The binder covers a broad surface of RimM, a ribosome maturation factor from Alphaproteobacteria. Its helices lie on a sheet and the nearby C-terminal loop, while its arginine-rich tail follows a strand lined with acidic and aromatic residues.

RimM sequence: MARRKPPEDSSSDWVCLGVFGAPKGVRGALRLTCFNENPAEIASFNPLHAGPGGETVSVRVIEQPKPGLLVVKVEGVADRDAAALLNGTELCVRRDALSAPDEDEFYHHDLIGMTVERLDGAMLGTVKAVFDHGAGDYLEVLQPDSRSSFMLPFTRQAVPTVDLVGRKVVAAPPEGLLDDA

Starting 68-residue minibinder: QYRIYLNRLIYLLEIARKAKFIDDSEYEYFIKKAKENGNFRELLEALLALMRRRNRGRFPYRRIRWRR

Predicted structure:
């Protein structure tokens, strides 16, 4: 069973799943901005952490007023004053708490910061950002000695290899986006 | 001035327009500035910054698919 091991970044192996917002009401409920719209999914990570490496936090979803926004109760938080102390706090898990993605899927977290090399081994840069919009999906690659980037389509043709253990992407970028010399 | 930055700018403008990161007036703005000044690197960096700002996903937890 060759299960993919999370990257071995030491003390920074944390993933932010959301950020607490302003209290809702007077009984300790809080707004939570999060990535997933499925309420059951966030609570399935309990206990989470208040910030990377922080104290454990368990939440219960009360409602979802709109996509990406929840109202939650936090264990041990019974009033507005206590809730307000969490406003702005990131709600995090260790990377290894995330389920293994499908073989053709990658978390944005795992890709950002990876080295990008050409097929011949030449260094092209590092992954600065991931864009997964309806016009195609791509990686923004920041060149090593430049403040400029180029966009790399996230396809098998333009990206023949993704090596999560080695933290490396092998790329065959479209013509004209790189210096030929 | 820089052929590679022009190529990247053109490539990025097509992506940004198609994905609705920019509207038609913003697209025309970049085209006009590119024709007037030739400051392709500065325009490319401005467009990239705009796209990052408008890339509103909660990307650490989001998944991207490696397509054929």
């Amino acid at each position: 069973m060759a299960r993919r091991k999370p990257p071995e970044d030491s003390s920074s192996d944390w993933v932010c799943l959301g950020v607490f917002g302003a209290p809702k009401g007077v009984r300790g409920a809080l707004r939570l901005t999060c990535f997933n719209e499925n309420p059951a999914e966030i609570a399935s990570f309990n206990p989470l952490h208040a910030g990377p490496g922080g104290e454990t936090v368990s939440v219960r979803v009360i409602e979802q007023p709109k996509p990406g926004l929840l109202v939650v109760k936090v264990e041990g938080v019974a009033d507005r004053d206590a809730a307000a102390l969490l406003n702005g706090t990131e709600l995090c898990v260790r990377r290894d708490a995330l389920s293994a993605p499908d073989e053709d899927e990658f978390y944005h977290h795992d890709l950002i910061g990876m080295t990008v090399e050409r097929l011949d081994g030449a260094m092209l840069g590092t992954v600065k950002a991931v864009f997964d919009h309806g016009a195609g999906d791509y990686l923004e690659v920041l060149q090593p000695d430049s403040r400029s980037s180029f966009m790399l389509p996230f396809t098998r043709q333009a990206v023949p290899t993704v090596d999560l253990v080695g933290r490396k992407v092998v790329a065959a970028p479209p013509e004209g986006l790189l210096d030929d010399a | 001035q820089y052929r590679i930055y022009l190529n990247r700018l053109i490539y990025l403008l097509e992506i940004a327009r198609k994905a609705k990161f920019i509207d038609d007036s913003e697209y025309e703005y970049f085209i006009k500035k590119a024709k007037e000044n030739g400051n392709f690197r500065e325009l490319l960096e401005a467009l990239l910054a705009l796209m990052r700002r408008r890339n509103r996903g909660r990307f650490p937890y989001r998944r991207i698919r490696w397509r054929r």

Every structure and binding verdict here comes from computation, not experiment. Each trial applies swaps to the reference, the best design so far. In each contact, the binder residue comes first and its RimM partners follow.

## Trial 1

R8Y, N55H, R62Y and I64L alter Arg8 (hydrogen-bonded to RimM's Gln143), Asn55 (on Phe131), Arg62 (paired with Asp132) and Ile64 (against Phe106 and Phe154). Predicted affinity is far lower. The binder cannot be placed reliably, so contacts offer no explanation.

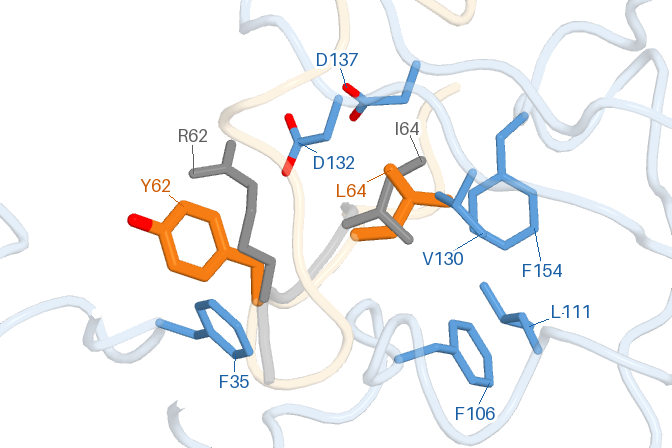
I64L and R62Y near RimM's Phe106 and Asp132, with old side chains gray, new ones orange and target residues blue. Each close-up shows one of several predicted models, with close polar atoms joined by dashes; the text goes by what most predictions agree on, which may be fewer bonds.

## Trial 2

R58K, F59N and R68A change loosely engaged loop residues, while I64V shortens the side chain on RimM's Phe106. The predicted effect is negative. Val64 keeps its backbone bond to Phe106 but loses the packing, one possible cause among four swaps.

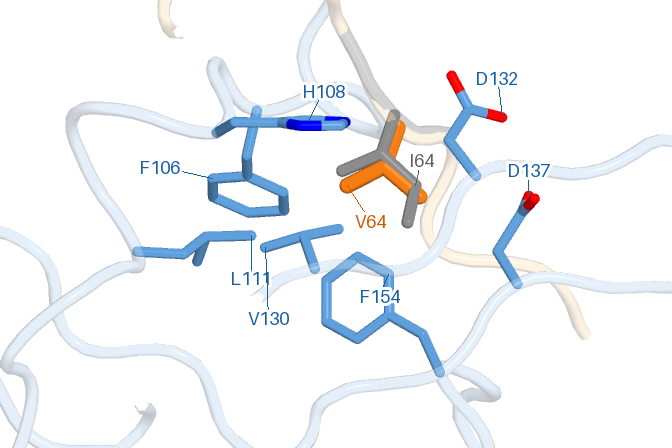
I64V beside RimM's Phe106, His108 and Phe154.

## Trial 3

F21Y changes a ring touching RimM's Phe131 and His133; I64A trims a side chain reaching Phe106, His108 and Val130. This design is expected to be a stronger binder and becomes the reference.

Tyr21 retains Phe131. Ala64 keeps the strand pairing and still touches Asp137 and Phe154, while the binder's Arg65 backbone gains a hydrogen bond to Asp137. Alanine may let the tail settle differently, though neither swap is isolated.

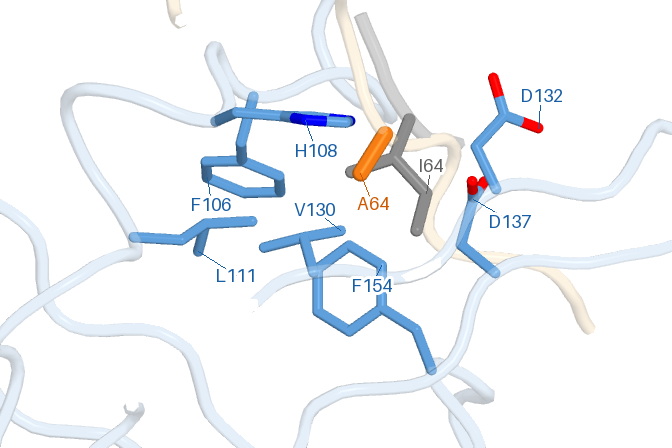
I64A near RimM's Phe106, Asp137 and Phe154.

## Trial 4

Q1D, I4V, A19G and A64I alter the free Gln1, Ile4 (on RimM's Leu177 to Asp179), Ala19 (on His133) and Ala64 (on Phe154). Together they are expected to reduce affinity. Ile64 regains its packing, but Val4 and its neighbors lose contacts with RimM's C-terminal loop, which may contribute.

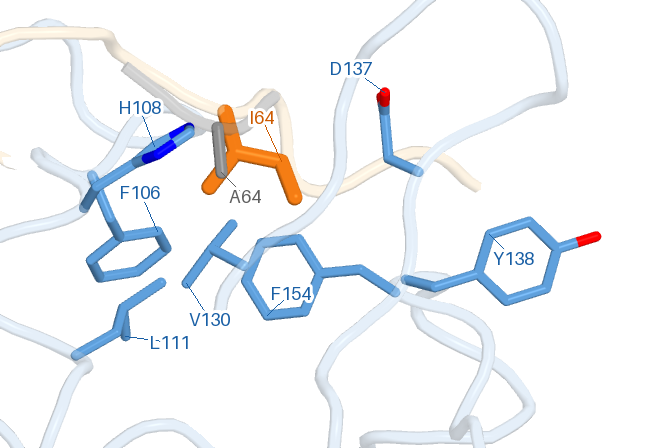
A64I among RimM's Phe106, His108 and Val130.

## Trial 5

A19N replaces the alanine on RimM's His133, and R67Q an arginine whose backbone pairs with Phe154 and Arg156. Predicted affinity is about the same, and the reference stays. Asn19 reaches Ala135. Gln67 preserves the pairing, suggesting that arginine is dispensable here.

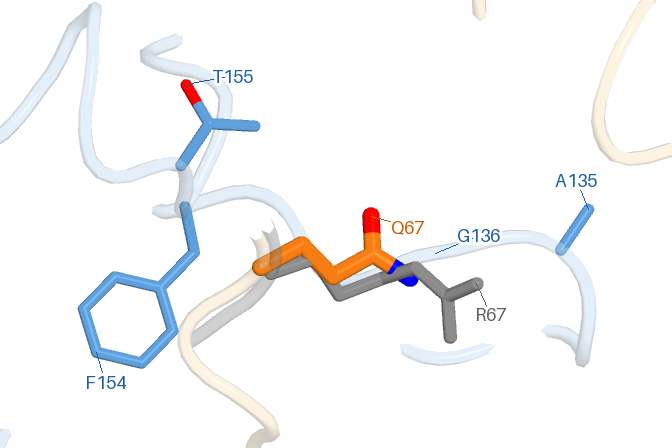
R67Q beside RimM's Phe154 and Thr155.

## Trial 6

F59V shrinks the residue on RimM's Phe35, and A64F enlarges the one on Asp137 and Phe154. By the model, the result is much less likely to bind. Phe64 reaches Leu111 and Leu139, but binder Arg62 stops packing against His108. The added bulk may disturb the neighboring tail.

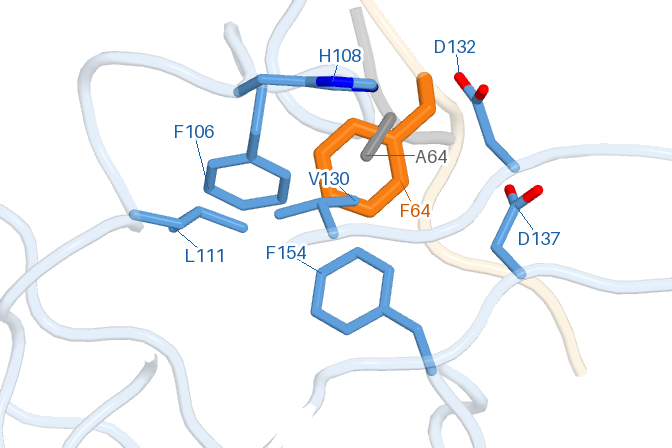
A64F near RimM's His108, Leu111 and Phe154.

## Trial 7

I4T, Y5M, G57A and F59G change Ile4 (on RimM's C-terminal loop), Tyr5 (on Ser148), the unengaged Gly57 and Phe59 (on Phe35). The predicted effect is strongly negative. Thr4 retains only Asp179, Met5 has no stable partner and Gly59 merely grazes Phe35, so several losses probably add up.

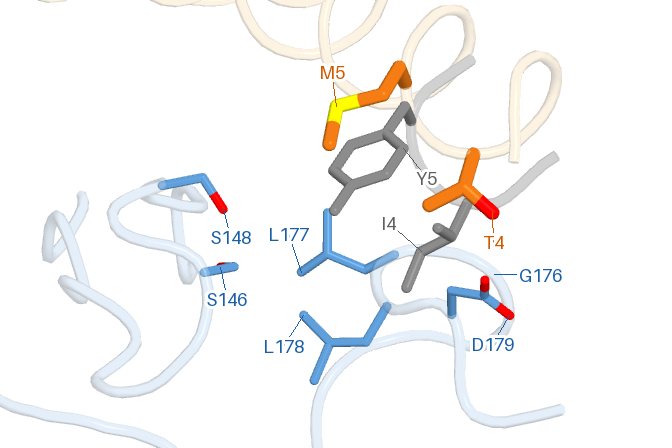
I4T and Y5M near RimM's Ser148 and Asp179.

## Trial 8

Y5D and R41I replace residues touching RimM's Ser148, R8K the arginine linking Gln143, Phe150 and Leu177, and R67A a backbone partner of Phe154. A much weaker binder is expected. Lys8 trades arginine's network for a salt bridge to Asp179, while Asp5 sits near that same carboxylate, probably repelling it.

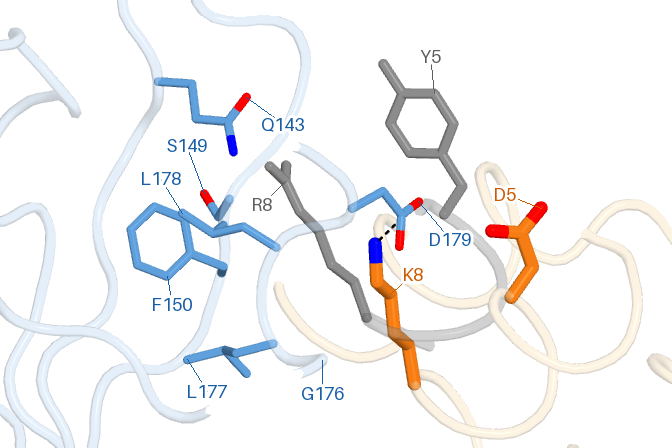
R8K and Y5D near RimM's Gln143, Leu177 and Asp179.

## Trial 9

I15V, R52K, Y61F and R63Y alter Ile15 (on RimM's Tyr138 and Met151), Arg52 (paired with Glu140), Tyr61 (on Leu17 and Leu98) and Arg63 (paired with Glu105). Predicted affinity is much lower. Val15 loses Met151, Lys52 approaches the like-charged Lys128, Phe61 shifts to His109, and Tyr63 cannot form the salt bridge. Any of these could matter.

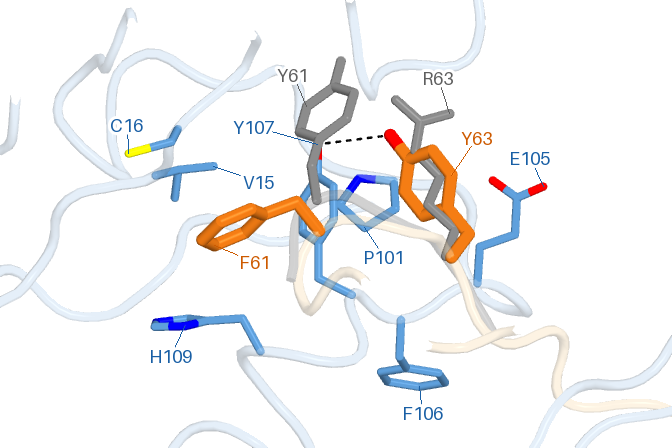
Y61F and R63Y near RimM's Glu105, Tyr107 and His109.

## Trial 10

R52H and R63M replace the arginines paired with RimM's Glu140 and Glu105; Y61T and A64W change residues on Leu17 and Phe154, respectively. These swaps are expected to reduce affinity sharply. Trp64 makes extensive contacts, but both salt bridges and the bond from Arg65 to Asp137 disappear, plausibly outweighing that gain.

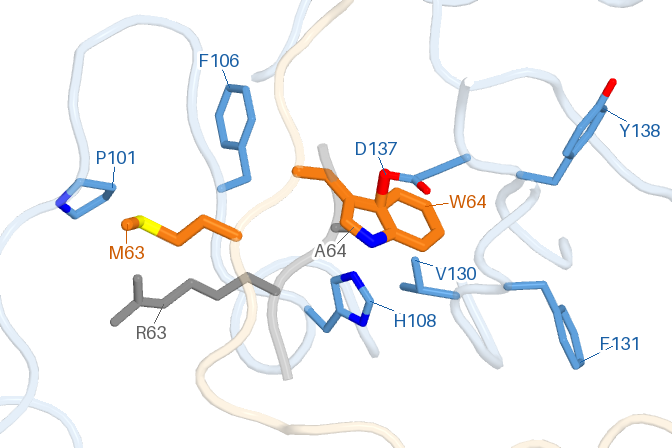
A64W and R63M near RimM's Pro101, His108 and Asp137.

## Trial 11

Y21F removes the hydroxyl from the ring on RimM's Phe131, and R58Y replaces an unengaged arginine. The predicted effect is roughly neutral, so neither is kept. Phe21 still covers Phe131, and Tyr58 finds Ile112. The hydroxyl looks optional, hinting that I64A mattered more in trial 3.

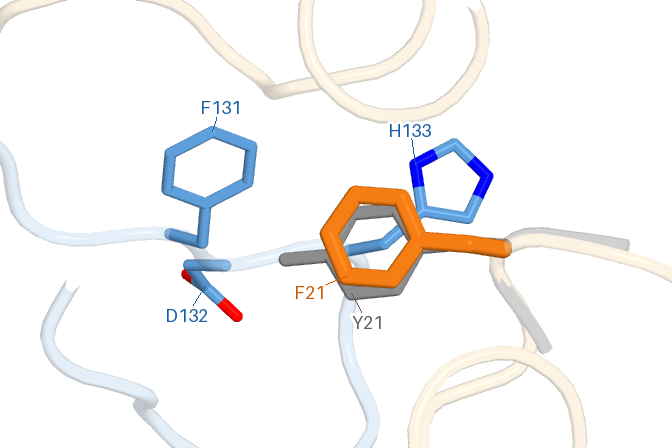
Y21F by RimM's Phe131 and His133, with the old binder overlaid on the new pose.

## Trial 12

R8E and I15V change helix residues on RimM's Phe150 and Met151; P60I and R67E change backbone partners of His109 and Phe154. The model makes this design far less likely to bind. Those backbone bonds survive, but Glu8 disengages and Val15 loses Met151, pointing toward the first helix as the problem.

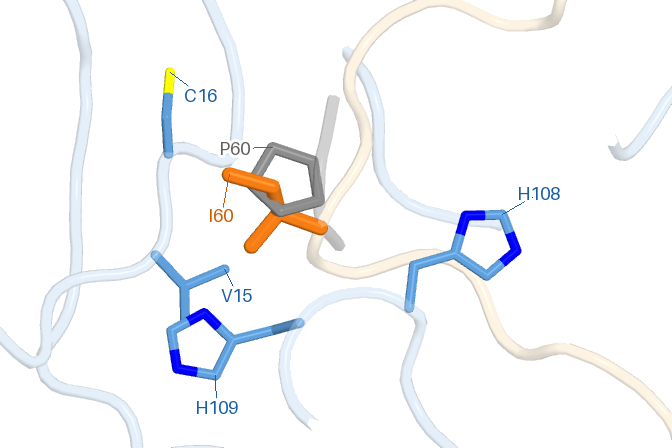
P60I beside RimM's His108 and His109.

## Trial 13

I4W, R41L, F59Y and R63H replace the respective partners of RimM's Leu177, Ser148, Phe35 and Glu105. The predicted effect is large and negative. No dependable complex emerges, leaving the cause unresolved.

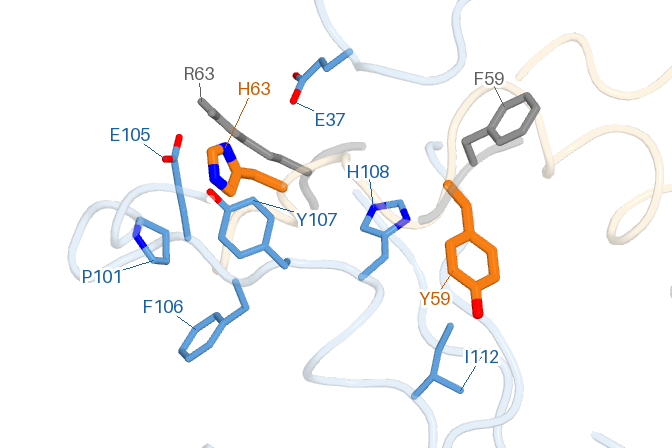
R63H and F59Y near RimM's Glu37, Glu105 and Tyr107.

## Trial 14

R63D and R67E reverse the charges of Arg63, salt-bridged to RimM's Glu105, and Arg67, backbone-paired with Phe154 and Arg156. Predicted affinity ends up far lower. Asp63 now faces a like charge, and Glu67 loses its pairing. Glu67 kept those bonds in trial 12, so repulsion at Asp63 is the likelier trigger.

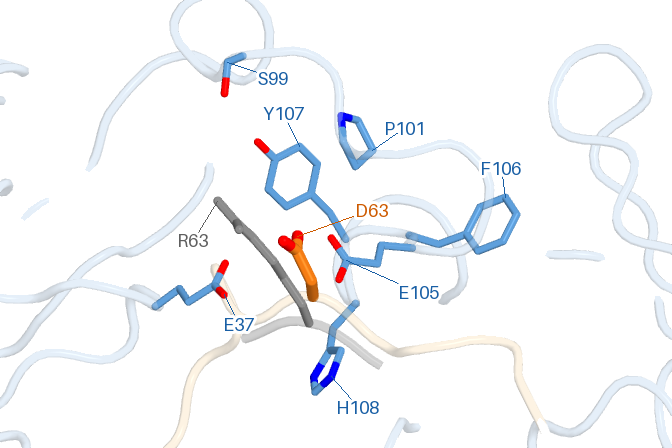
R63D beside RimM's Glu105 and Tyr107.

## Trial 15

R8S shortens the arginine spanning RimM's Gln143 and Leu177, and L12F enlarges the leucine on Met151. The design is expected to be a far weaker binder. Phe12 adds packing, but Ser8 holds nothing, and binder Ile4 and Asn7 lose C-terminal loop contacts. Arginine's long, hydrogen-bonding side chain probably helps secure that loop.

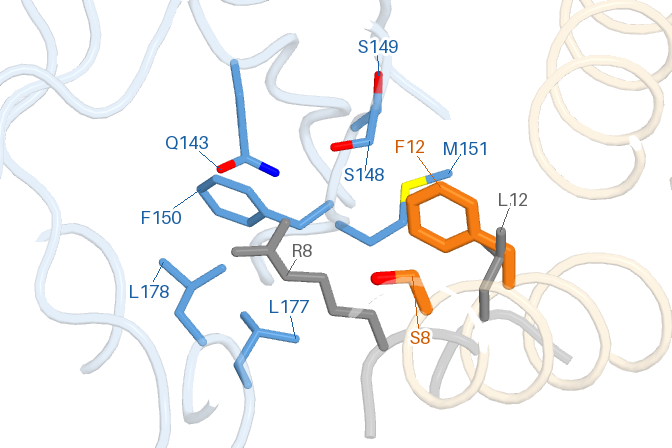
R8S and L12F near RimM's Gln143, Met151 and Leu177.

## Trial 16

R41K, E45D, N55E and F59G alter Arg41 (bonded to RimM's Ser148), the peripheral Glu45, Asn55 (bonded to Val130's backbone) and Phe59 (on Phe35). Binding is less likely, by the model. Lys41 switches to Arg147's backbone, while Glu55 and Gly59 only skim the surface, perhaps loosening the loop before the tail.

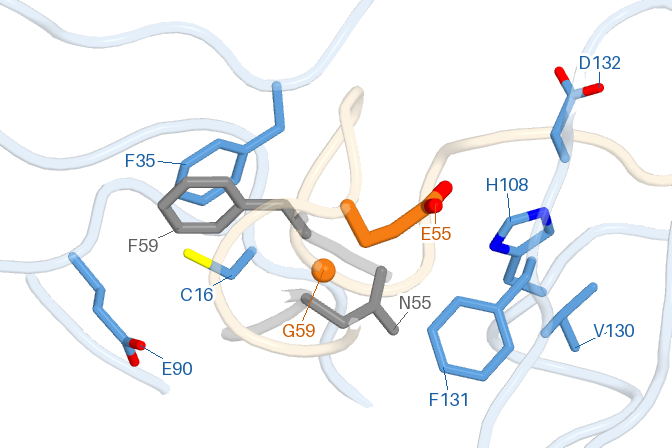
N55E and F59G near RimM's Phe35, Val130 and Phe131.

## Trial 17

Q1S, I4T, Y11L and A19G change the free Gln1, Ile4 (on RimM's Leu177 to Asp179), Tyr11 (on Tyr138, Met151 and Leu177) and Ala19 (on His133). The set is expected to enhance affinity and joins the reference.

Ser1 and Thr4 both hydrogen-bond to Asp179, Leu11 keeps tyrosine's hydrophobic partners, and Arg8 gains a bond to Ser148. Hydroxyls suit a carboxylate, which may explain the gain. However, I4T and A19G each appeared in losing sets, so context probably matters.

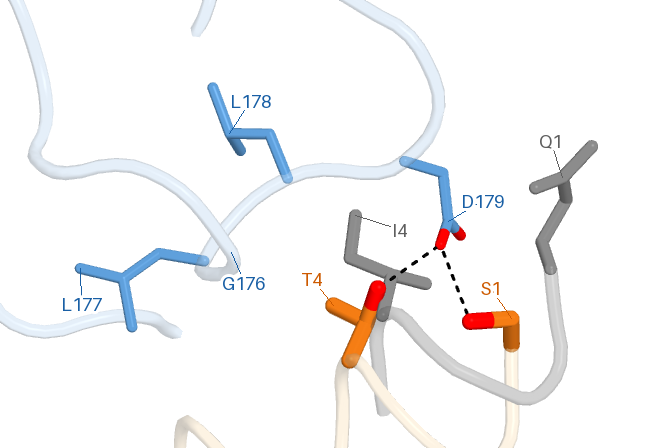
I4T and Q1S beside RimM's Leu177, Leu178 and Asp179.

## Trial 18

R41K and N55E replace residues bonded to the backbones of RimM's Ser146 and Val130. Predicted affinity is essentially unchanged, and the reference stands. Both bonds go, but Glu55 hydrogen-bonds to His108, possibly compensating. This casts suspicion on F59G or E45D in trial 16, although the background differs.

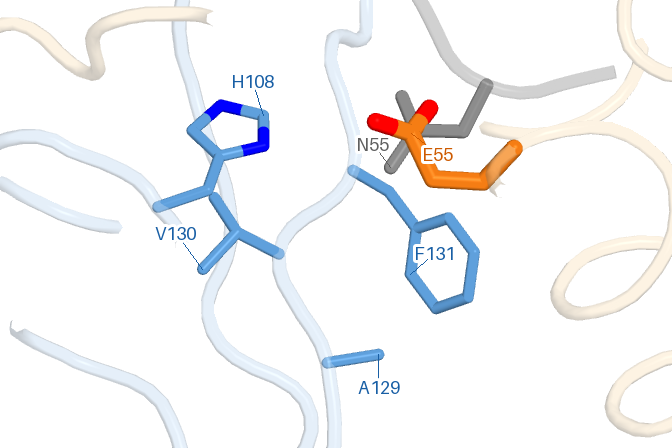
N55E near RimM's His108, Val130 and Phe131.

## What RimM wants from a binder

The best design by prediction comes from trial 17 and carries Q1S, I4T, Y11L, A19G, F21Y and I64A.

Final sequence: SYRTYLNRLILLLEIARKGKYIDDSEYEYFIKKAKENGNFRELLEALLALMRRRNRGRFPYRRARWRR

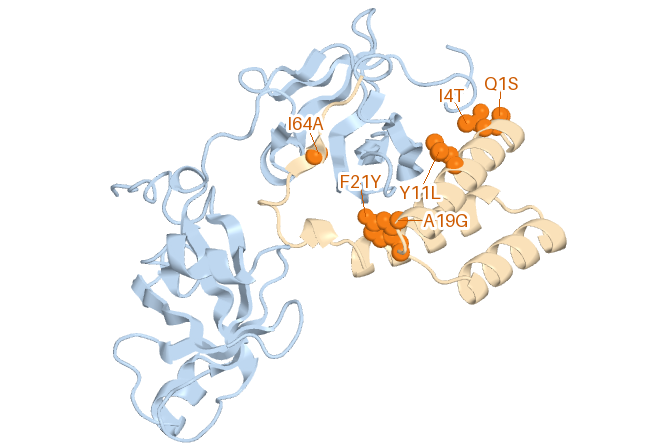
The final complex, with RimM pale blue, the binder pale orange and side chains changed from the start as orange spheres.

At the binder's N-terminal end, the predictions favor Arg8 linking RimM's sheet and C-terminal loop, hydrophobic side chains at 11, 12 and 15 over Met151, and small hydroxyl residues at 1 and 4 beside Asp179. Every design replacing Arg8 fares far worse in the model, though always with other swaps. Further along, the best design keeps an aromatic at 21 on Phe131 and Arg52 paired with Glu140.

In the tail, the predictions favor intact backbone pairing, Tyr61 against Leu17 and Leu98, Arg63 opposite Glu105, and alanine at 64. Binder Trp66 nestles among Phe106, Phe154 and Val162, but is never varied. They disfavor acids at binder positions 5, 8 and 63, and large aromatics at 64, even when those add contacts.